# Binding the surface of a bacterial HAD family phosphatase

The binder covers a surface of a bacterial HAD family phosphatase that is built from short stretches of helix and neighboring loops. On one side, exposed leucines and an isoleucine lie among charged side chains. On the other, a loop presents histidine, isoleucine and threonines. The binder is a 64-residue miniprotein with three helices.

Target sequence: MTSSMMPNFSAIFFDMDGLLVDTEPLWLESERELMARFGVQWRLEDQIHCLGGPMEKVGNYMSGLADHRESSEYFTNELIELMIGKLATIELMPGLDSLLQEVSERALPCALVSASPRRIVDAVLSSLTEHPFEFSISADDVQRSKPHPDPYLHAARRFDIEINQALIIEDSPTGVRAARSSGAWVIAVPHITTIEPAPRSAVISSLSGHTLDSLWELVTR

Starting binder sequence: RESDRLVDRLARLFDKYDDEELEIIDEEFEEIIERGGPGGYSPEELREIWEKVKEYLEERRAAQ

This is the structural model for those sequences.
């Protein structure tokens, strides 16, 4: 039986890509599959052109590589369709199963906050048998996405809380910057690159073995 | 910085590659650096990015 003591925060916000689920390999696989339909090899330089860019940029780039045989909108729509198919069987990252269960058991207000398009976020949520997220914020729901704090500020407003009452969990330098600049408490769980320590924040190697209480202890030290 | 984001994404991408695959990527990246241009980066910026990526990958494998 988990502890019934509430941590000293009123809500928890989870990043999606690279924290909840590992979507990056699926994007690459989808890009390769789509371009192969046009006899185009998806090369490293193509990946560099498109990494971190909005779907519109990717679609324009792919359309150009395909000699405009299809529109930019065709490519963005097809990429999303390929991703939706692959997301149907995606698994949670380590530690998320138990942590999300604890969130549910405590009835802690919880939201998913992602820089991915709405359809991708919805597909991930649909693949989960059950989850505690009351709502999600996608790239389509904000004017400024990560590294701007707006997505997290938006989530706090939806719960009618001050952002300094929220704990945010993020994996990427971009997401951690968004989270820290919002004024929330932040757990950073980087994959490979180093994220520097900061006030109101902790850096850990994995969520495995952590509880809400242990995460709270880490950010308040 | 924008380049720090690219370093993180490339390091995550190539973390799953074995030594032979990384050698191929290294040669390909050297060609890309010589040309410049992808993502709007100069050859100097691309070399800096690639060197950082290789450092992280080496540190990761040494820690295993």
């Amino acid at each position: 039986m988990t502890s019934s003591m509430m941590p000293n925060f009123s809500a928890i916000f989870f990043d999606m890509d690279g924290l909840l689920v590992d979507t990056e390999p699926l994007w690459l696989e989808s890009e390769r599959e789509l371009m192969a339909r046009f006899g185009v090899q998806w090369r490293l330089e193509d990946q560099i052109h498109c990494l971190g860019g909005p779907m519109e940029k990717v679609g324009n780039y792919m359309s150009g590589l395909a000699d405009h045989r299809e529109s930019s909108e065709y490519f963005t729509n097809e990429l999303i369709e390929l991703m939706i198919g692959k997301l149907a069987t995606i698994e949670l990252m380590p530690g998320l199963d138990s942590l999300l269960q604890e969130v549910s058991e405590r009835a802690l207000p919880c939201a998913l906050v992602s820089a991915s398009p709405r359809r991708i976020v919805d597909a991930v949520l649909s693949s989960l048998t059950e989850h505690p997220f009351e709502f999600s914020i996608s790239a389509d729901d904000v004017q400024r996405s990560k590294p701007h704090p707006d997505p997290y500020l938006h989530a706090a407003r939806r719960f009618d809380i001050e952002i300094n009452q929220a704990l945010i969990i993020e994996d990427s330098p971009t997401g951690v910057r968004a989270a820290r600049s919002s004024g929330a408490w932040v757990i950073a769980v980087p994959h490979i690159t180093t994220i520097e320590p900061a006030p109101r924040s902790a850096v850990i190697s994995s969520l495995s073995g952590h509880t809400l209480d242990s995460l709270w202890e880490l950010v308040t030290r | 910085r924008e380049s720090d984001r690219l370093v993180d994404r490339l390091a995550r991408l190539f973390d799953k590659y074995d030594d032979e695959e990384l050698e191929i990527i290294d040669e390909e990246f050297e060609e890309i650096i010589e040309r410049g241009g992808p993502g709007g980066y100069s050859p100097e910026e691309l070399r800096e990015i690639w060197e950082k990526v290789k450092e992280y990958l080496e540190e990761r494998r040494a820690a295993q």

All structures and outcomes here are computational predictions, and none comes from an assay. Each variant is compared with the template, meaning the best design so far. Substitutions always refer to the binder.

## Helix 2 and the target's I192 loop

D15E/I25M is predicted to be severely damaging. In the template, binder D15 in helix 1 rests against target I192, while I25 in helix 2 only grazes target L44. Glutamate moves the carboxylate outward, and methionine replaces a branched side chain with a flexible one. The variant cannot be placed reliably on the target, so neither change can be singled out.

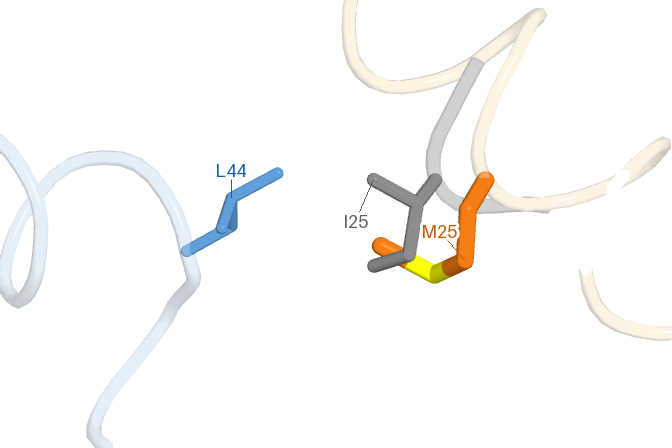
I25M near target L44, with the old side chain in gray, the new one in orange and target residues in blue. These views use one predicted model apiece and draw its polar contacts as dashes; a bond that most other predictions lack is treated as absent in the text.

G37H/Y56F ranks worse. Binder Y56, in helix 3, lies along target I192, T193 and T194 and hydrogen bonds to the T194 backbone. Phenylalanine lacks the hydroxyl and keeps only the I192 contact. In the loop after helix 2, histidine gives up the faint contact of G37 with target H49. Binder R9 gains packing against target E24, but this does not compensate.

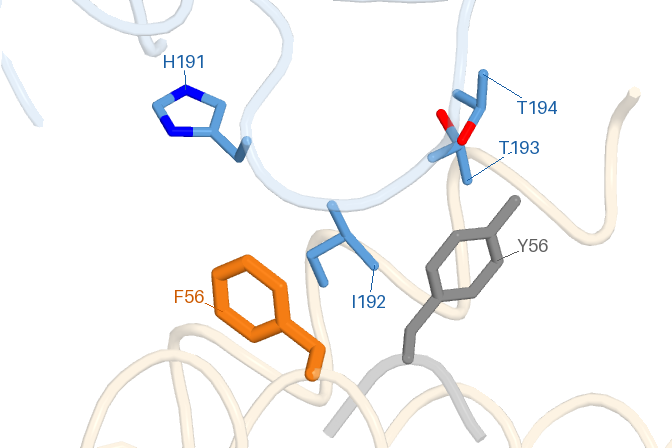
Y56F with target H191, I192, T193 and T194.

R5K/F29I is a far poorer predicted binder, with no dependable bound arrangement. Binder R5, in helix 1, only brushes target G52 and T174, whereas F29 in helix 2 covers L44 and I48. Losing a broad aromatic surface against those hydrophobic residues seems the likelier cause, though the pairing leaves this open.

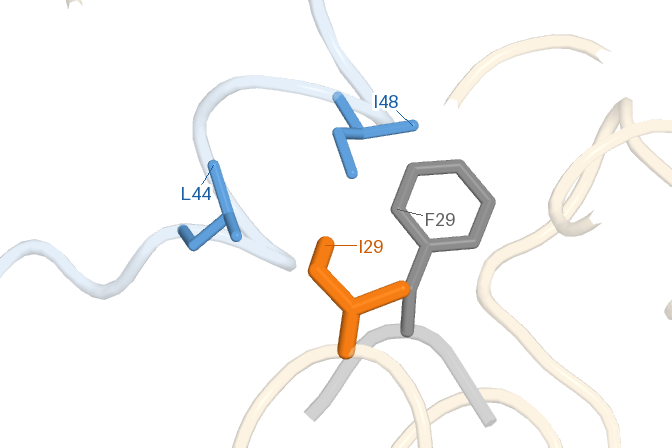
F29I beside target L44 and I48.

For E30S/Y56F, the prediction is weaker binding. Binder position 30, in helix 2, stays clear of the target with either side chain, and F56 again retains only I192. The repeat suggests that the tyrosine hydroxyl helps this template, although serine could also make helix 2 less stable.

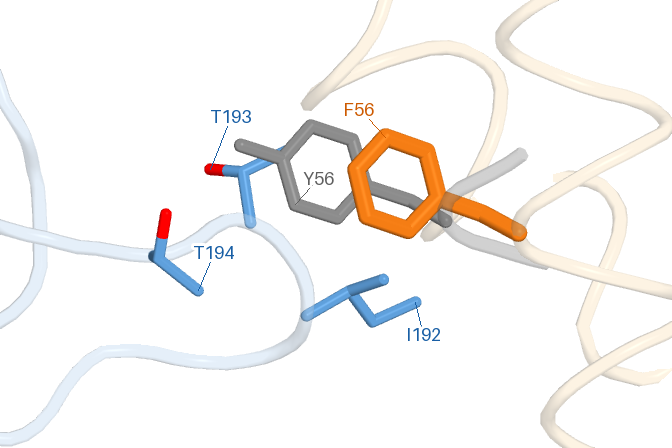
Y56F alongside target I192, T193 and T194.

E28K/P38Q is predicted to be highly deleterious. Binder E28 leans on target L44 and hydrogen bonds to its backbone, a role that a carboxylate can fill by accepting a bond and lysine cannot. Loop residue P38 sets a compact nonpolar ring against target I48 and H49, whereas glutamine is long and polar. Either change could explain why no convincing complex emerges.

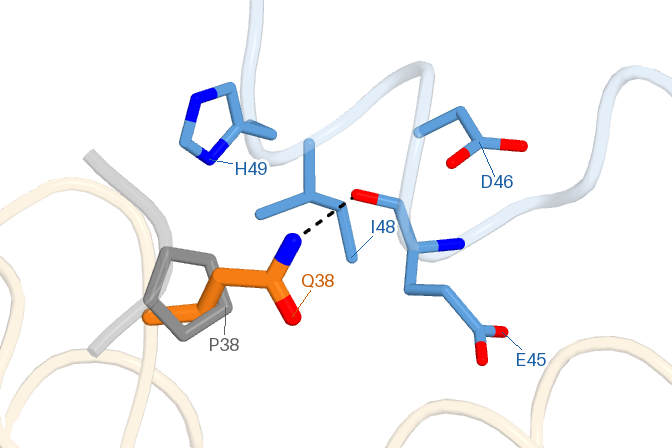
P38Q near target E45, D46, I48 and H49.

## Helix 1 along the target's L51 and P173

D8H/Y56F ranks much worse, and its position on the target becomes uncertain. Binder D8 fits against target P173 and T193 and hydrogen bonds to the latter. The other Y56F variants still docked, so the bulkier histidine is suspect, perhaps because both substitutions disturb contacts with the same target loop.

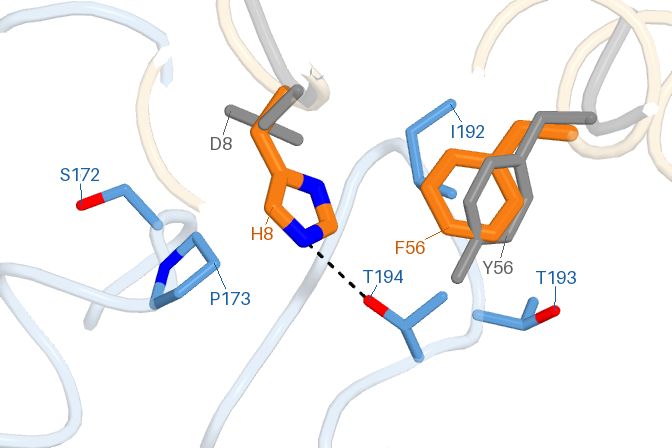
D8H and Y56F with target S172, P173, I192, T193 and T194.

R5F/A11S is predicted to be advantageous and becomes the template. Where binder R5 made only glancing contact, F5 lies against target L51 and G52. A flat ring suits both the leucine and the backbone that glycine leaves exposed. S11 keeps the alanine's contact with target I192, and binder Y41 now meets I48. The added nonpolar packing plausibly explains the gain, but neither substitution is tested alone.

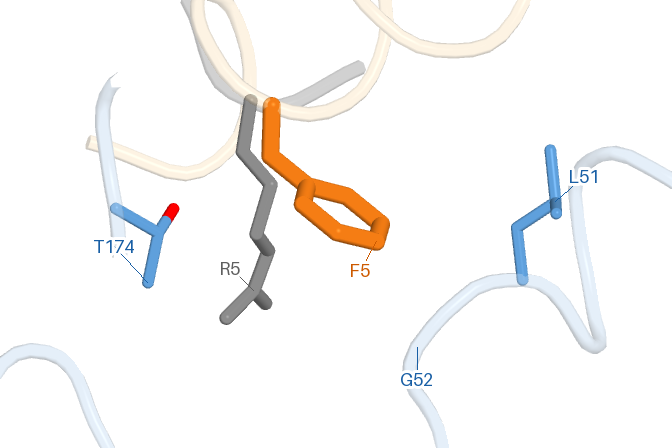
R5F beside target L51, G52 and T174.

R9K/V53I is a better predicted binder, and both substitutions are carried forward. Binder K9 stays against target L51 but drops the salt bridge that arginine made with E24. Meanwhile, binder L10 gains contact with L51, and L13 with E24 and P25. Position 53, in helix 3, has no lasting target contact before or after. Either change might let helix 1 settle more closely, outweighing the lost ion pair.

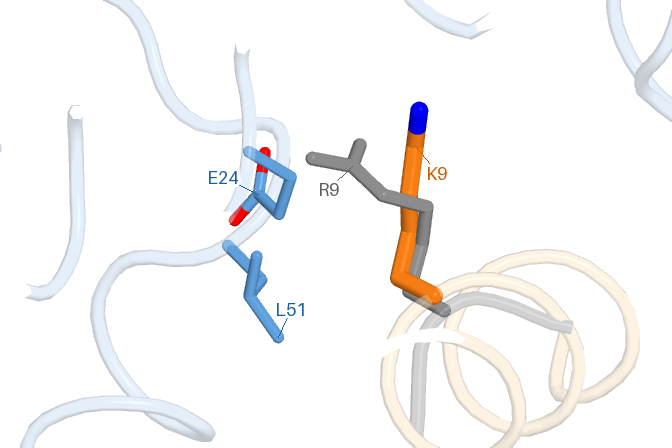
R9K with target E24 and L51.

L10W/R35N is predicted to weaken binding sharply, leaving no trustworthy model of the complex. Binder L10 sits against target L51, where tryptophan may not fit. At the end of helix 2, R35 pairs with target E45, and the short, neutral asparagine cannot replace that salt bridge.

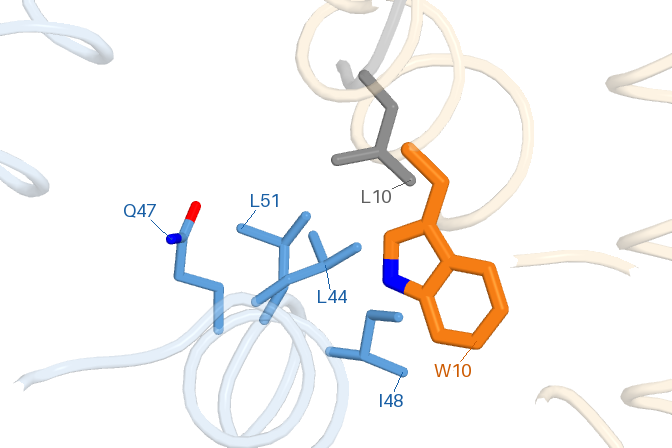
L10W among target L44, Q47, I48 and L51.

L10G/D15E also ranks far below the template, and the binder finds no well-defined placement. Glycine removes the side chain touching target L51 and tends to destabilize helices. Binder D15 now hydrogen bonds to target H191 as well as touching I192. Both D15E variants fare badly, which hints that the shorter acid fits better, but each carries another change.

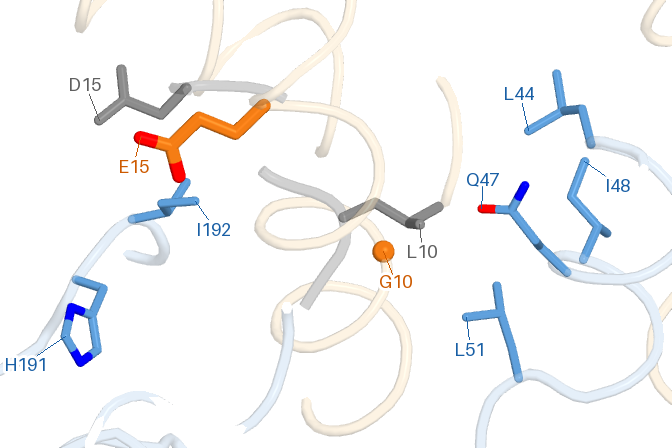
L10G and D15E with target L44, Q47, I48, L51, H191 and I192.

## The acidic residues and the edges of the site

E2K/L13I is predicted to be neutral, so the template stays. Near the binder's N terminus, lysine removes the salt bridge from E2 to target R177. In helix 1, I13 keeps target E24 and L28 but loses P25, and D8 no longer rests against T193. New contacts may offset these losses: binder K9 touches E24, and Y17 hydrogen bonds to target R32.

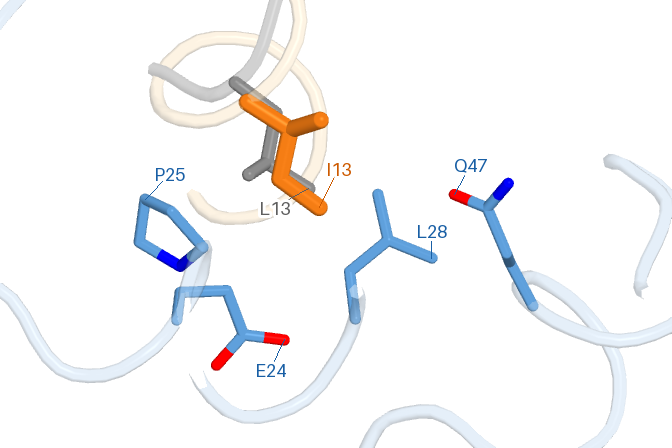
L13I near target E24, P25, L28 and Q47.

D8Q/K9R is a much poorer predicted binder. The longer Q8 leaves target P173 and T193, instead touching S172 and hydrogen bonding to D171, including its backbone. Binder R9 keeps L51 and restores the E24 salt bridge, so new polar bonds are no guarantee of improvement. The loss of aspartate's fit is a plausible cause, consistent with the D8H variant, although reversing R9K may contribute.

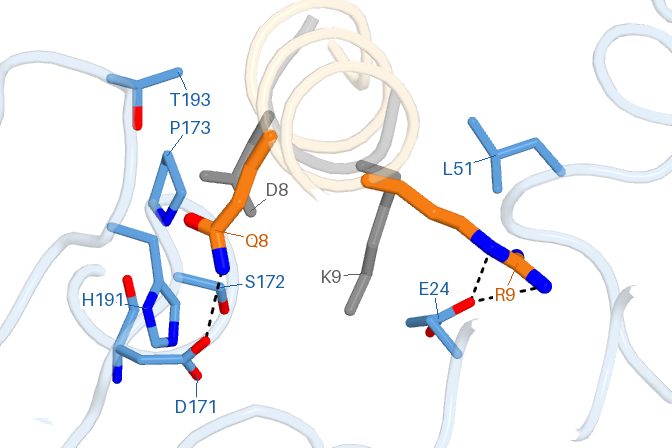
D8Q and K9R with target E24, L51, D171, S172, P173, H191 and T193.

K16R/P38V is predicted to be beneficial and is adopted as the template. In helix 1, binder R16 preserves the lysine's salt bridge to target D22 and its contact with P25. V38 stays against target E45 and I48 but leaves H49, and the backbone of binder G39 loses its hydrogen bond to that histidine. The contacts do not explain the improvement.

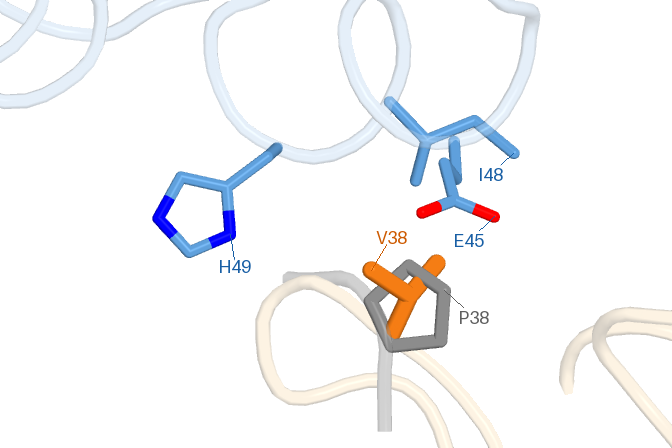
P38V beside target E45, I48 and H49.

L13I/Y56F is predicted to be tolerated, without displacing the template. Binder I13 retains only target L28, and F56 keeps I192 and T193 but loses T194. Binder R12 and R60 lose hydrogen bonds to the target's G18 backbone and H191, respectively, and D8 loses its packing against T193. In exchange, binder L10 reaches target L44 and Y17 bonds to R32. The tyrosine hydroxyl therefore appears dispensable in this setting.

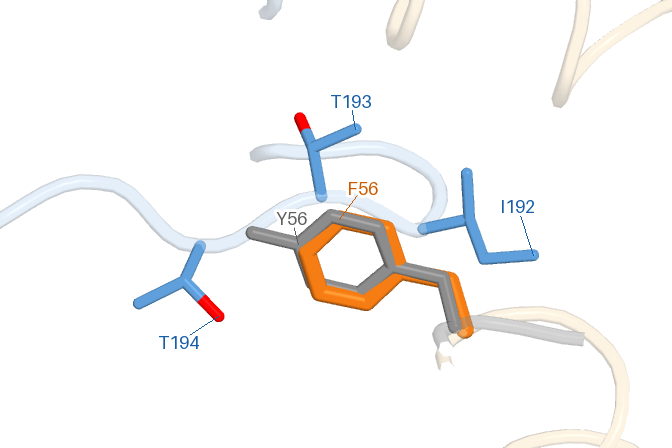
Y56F against target I192, T193 and T194.

## The target's I48 patch and H191

L10I/V38K is predicted to be very damaging, and the docking becomes unreliable. Isoleucine is as hydrophobic as binder L10, but branching near the backbone may spoil its fit against target L51. Lysine at 38 might seem suited to target E45, yet it replaces the compact nonpolar group that also covers I48.

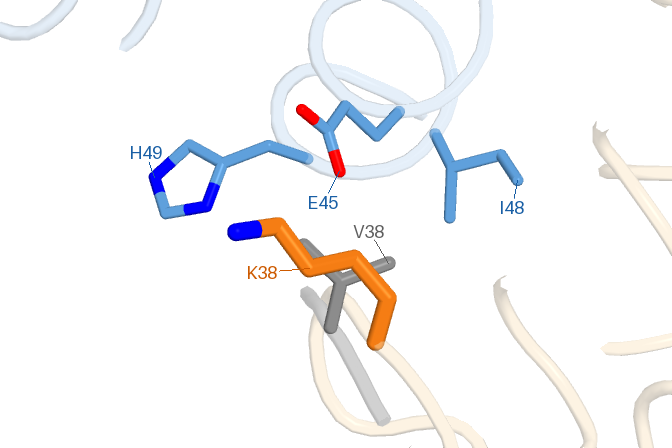
V38K near target E45, I48 and H49.

With L10S/V38Q, predicted binding again weakens greatly and no credible complex is found. Both substitutions put polar groups where the template has hydrophobic ones, against target L51 and I48. Every replacement of binder L10, and every long polar residue at 38, accompanies a large drop, though always with a second substitution.

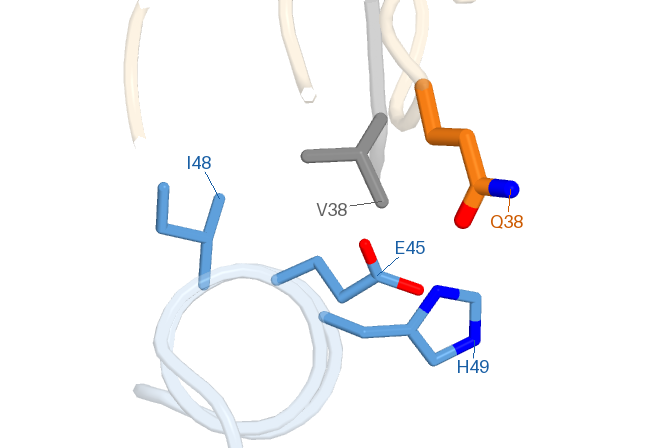
V38Q with target E45, I48 and H49, the variant overlaid on the earlier design's pose.

L6Y/Y56H ranks worse. In helix 1, binder L6 spans target I48 and L51, while the larger tyrosine touches L51 and G52 instead. H56 keeps I192 and hydrogen bonds to H191, but abandons T193 and T194. Nearby contacts shift too: binder D4 trades its R177 salt bridge for T193, V7 meets I192, F5 leaves L51 and D8 leaves P173. Helix 1 seems to adopt a less favorable seat.

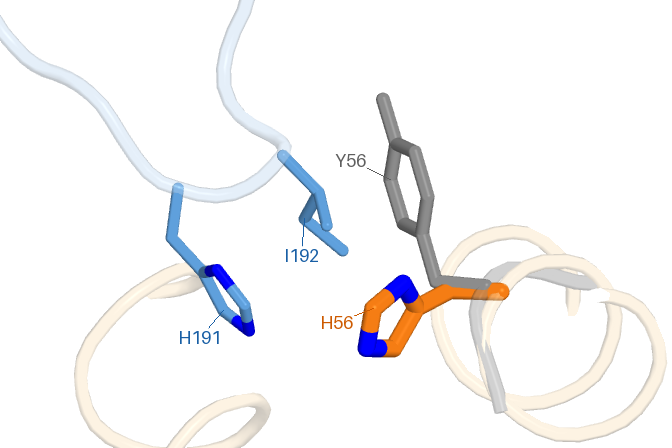
Y56H with target H191 and I192, the old binder overlaid on the new pose.

F14Y/R60E is predicted to be strongly deleterious, with no reliable placement on the target. Binder F14, in helix 1, has only marginal contact with target L44, although an added hydroxyl could disturb the binder's own core. R60, in helix 3, hydrogen bonds to target H191 and lies against I192. Glutamate shortens that side chain and reverses its charge, which may undo both contacts.

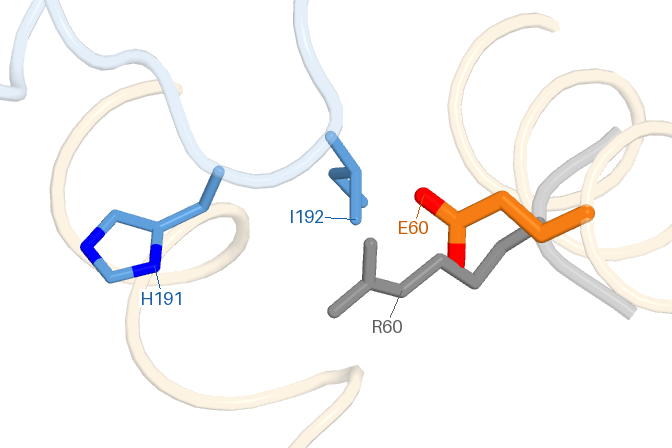
R60E beside target H191 and I192.

## What this surface asks of a binder

The best design carries R5F/R9K/A11S/K16R/P38V/V53I. It ranks far better than the starting binder, and its interface is predicted with confidence.

Final binder sequence: RESDFLVDKLSRLFDRYDDEELEIIDEEFEEIIERGGVGGYSPEELREIWEKIKEYLEERRAAQ

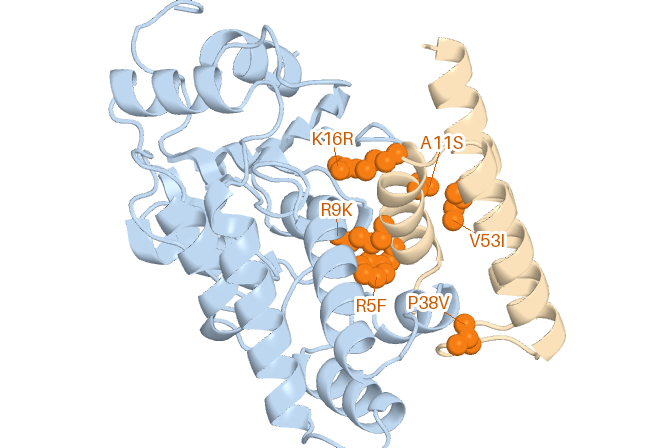
The final complex, with the target in pale blue, the binder in pale orange and side chains that differ from the start as orange spheres.

The predictions favor well-fitted nonpolar cover over target L44, I48, L51 and G52. The binder supplies aromatic rings at 5, 29 and 41, leucines at 6 and 10, isoleucine at 32 and a compact valine at 38. Lysine at 9 also lies against L51, and its position need not form a salt bridge with target E24.

Along target P173 and H191 to T194, the favored designs keep short aspartates at binder positions 8 and 15, a small residue at 11, an aromatic ring at 56 and arginine at 60. Tyrosine is the safer choice at 56, though phenylalanine can be tolerated. Complementary charges complete the modelled interface: binder R12, R16 and R35 pair with target D171, D22 and E45, while binder D4 and E31 pair with target R177 and R43. Binder E28 bonds to the L44 backbone. Position 13 accepts leucine or isoleucine, and the salt bridge from binder E2 appears optional.

The predictions argue against replacing L10, enlarging either aspartate, shrinking F29, placing long polar side chains at 38, or reversing the charge at 28 or 60. Because substitutions come in pairs, these cautions are inferences, firmest where different variants at one position agree.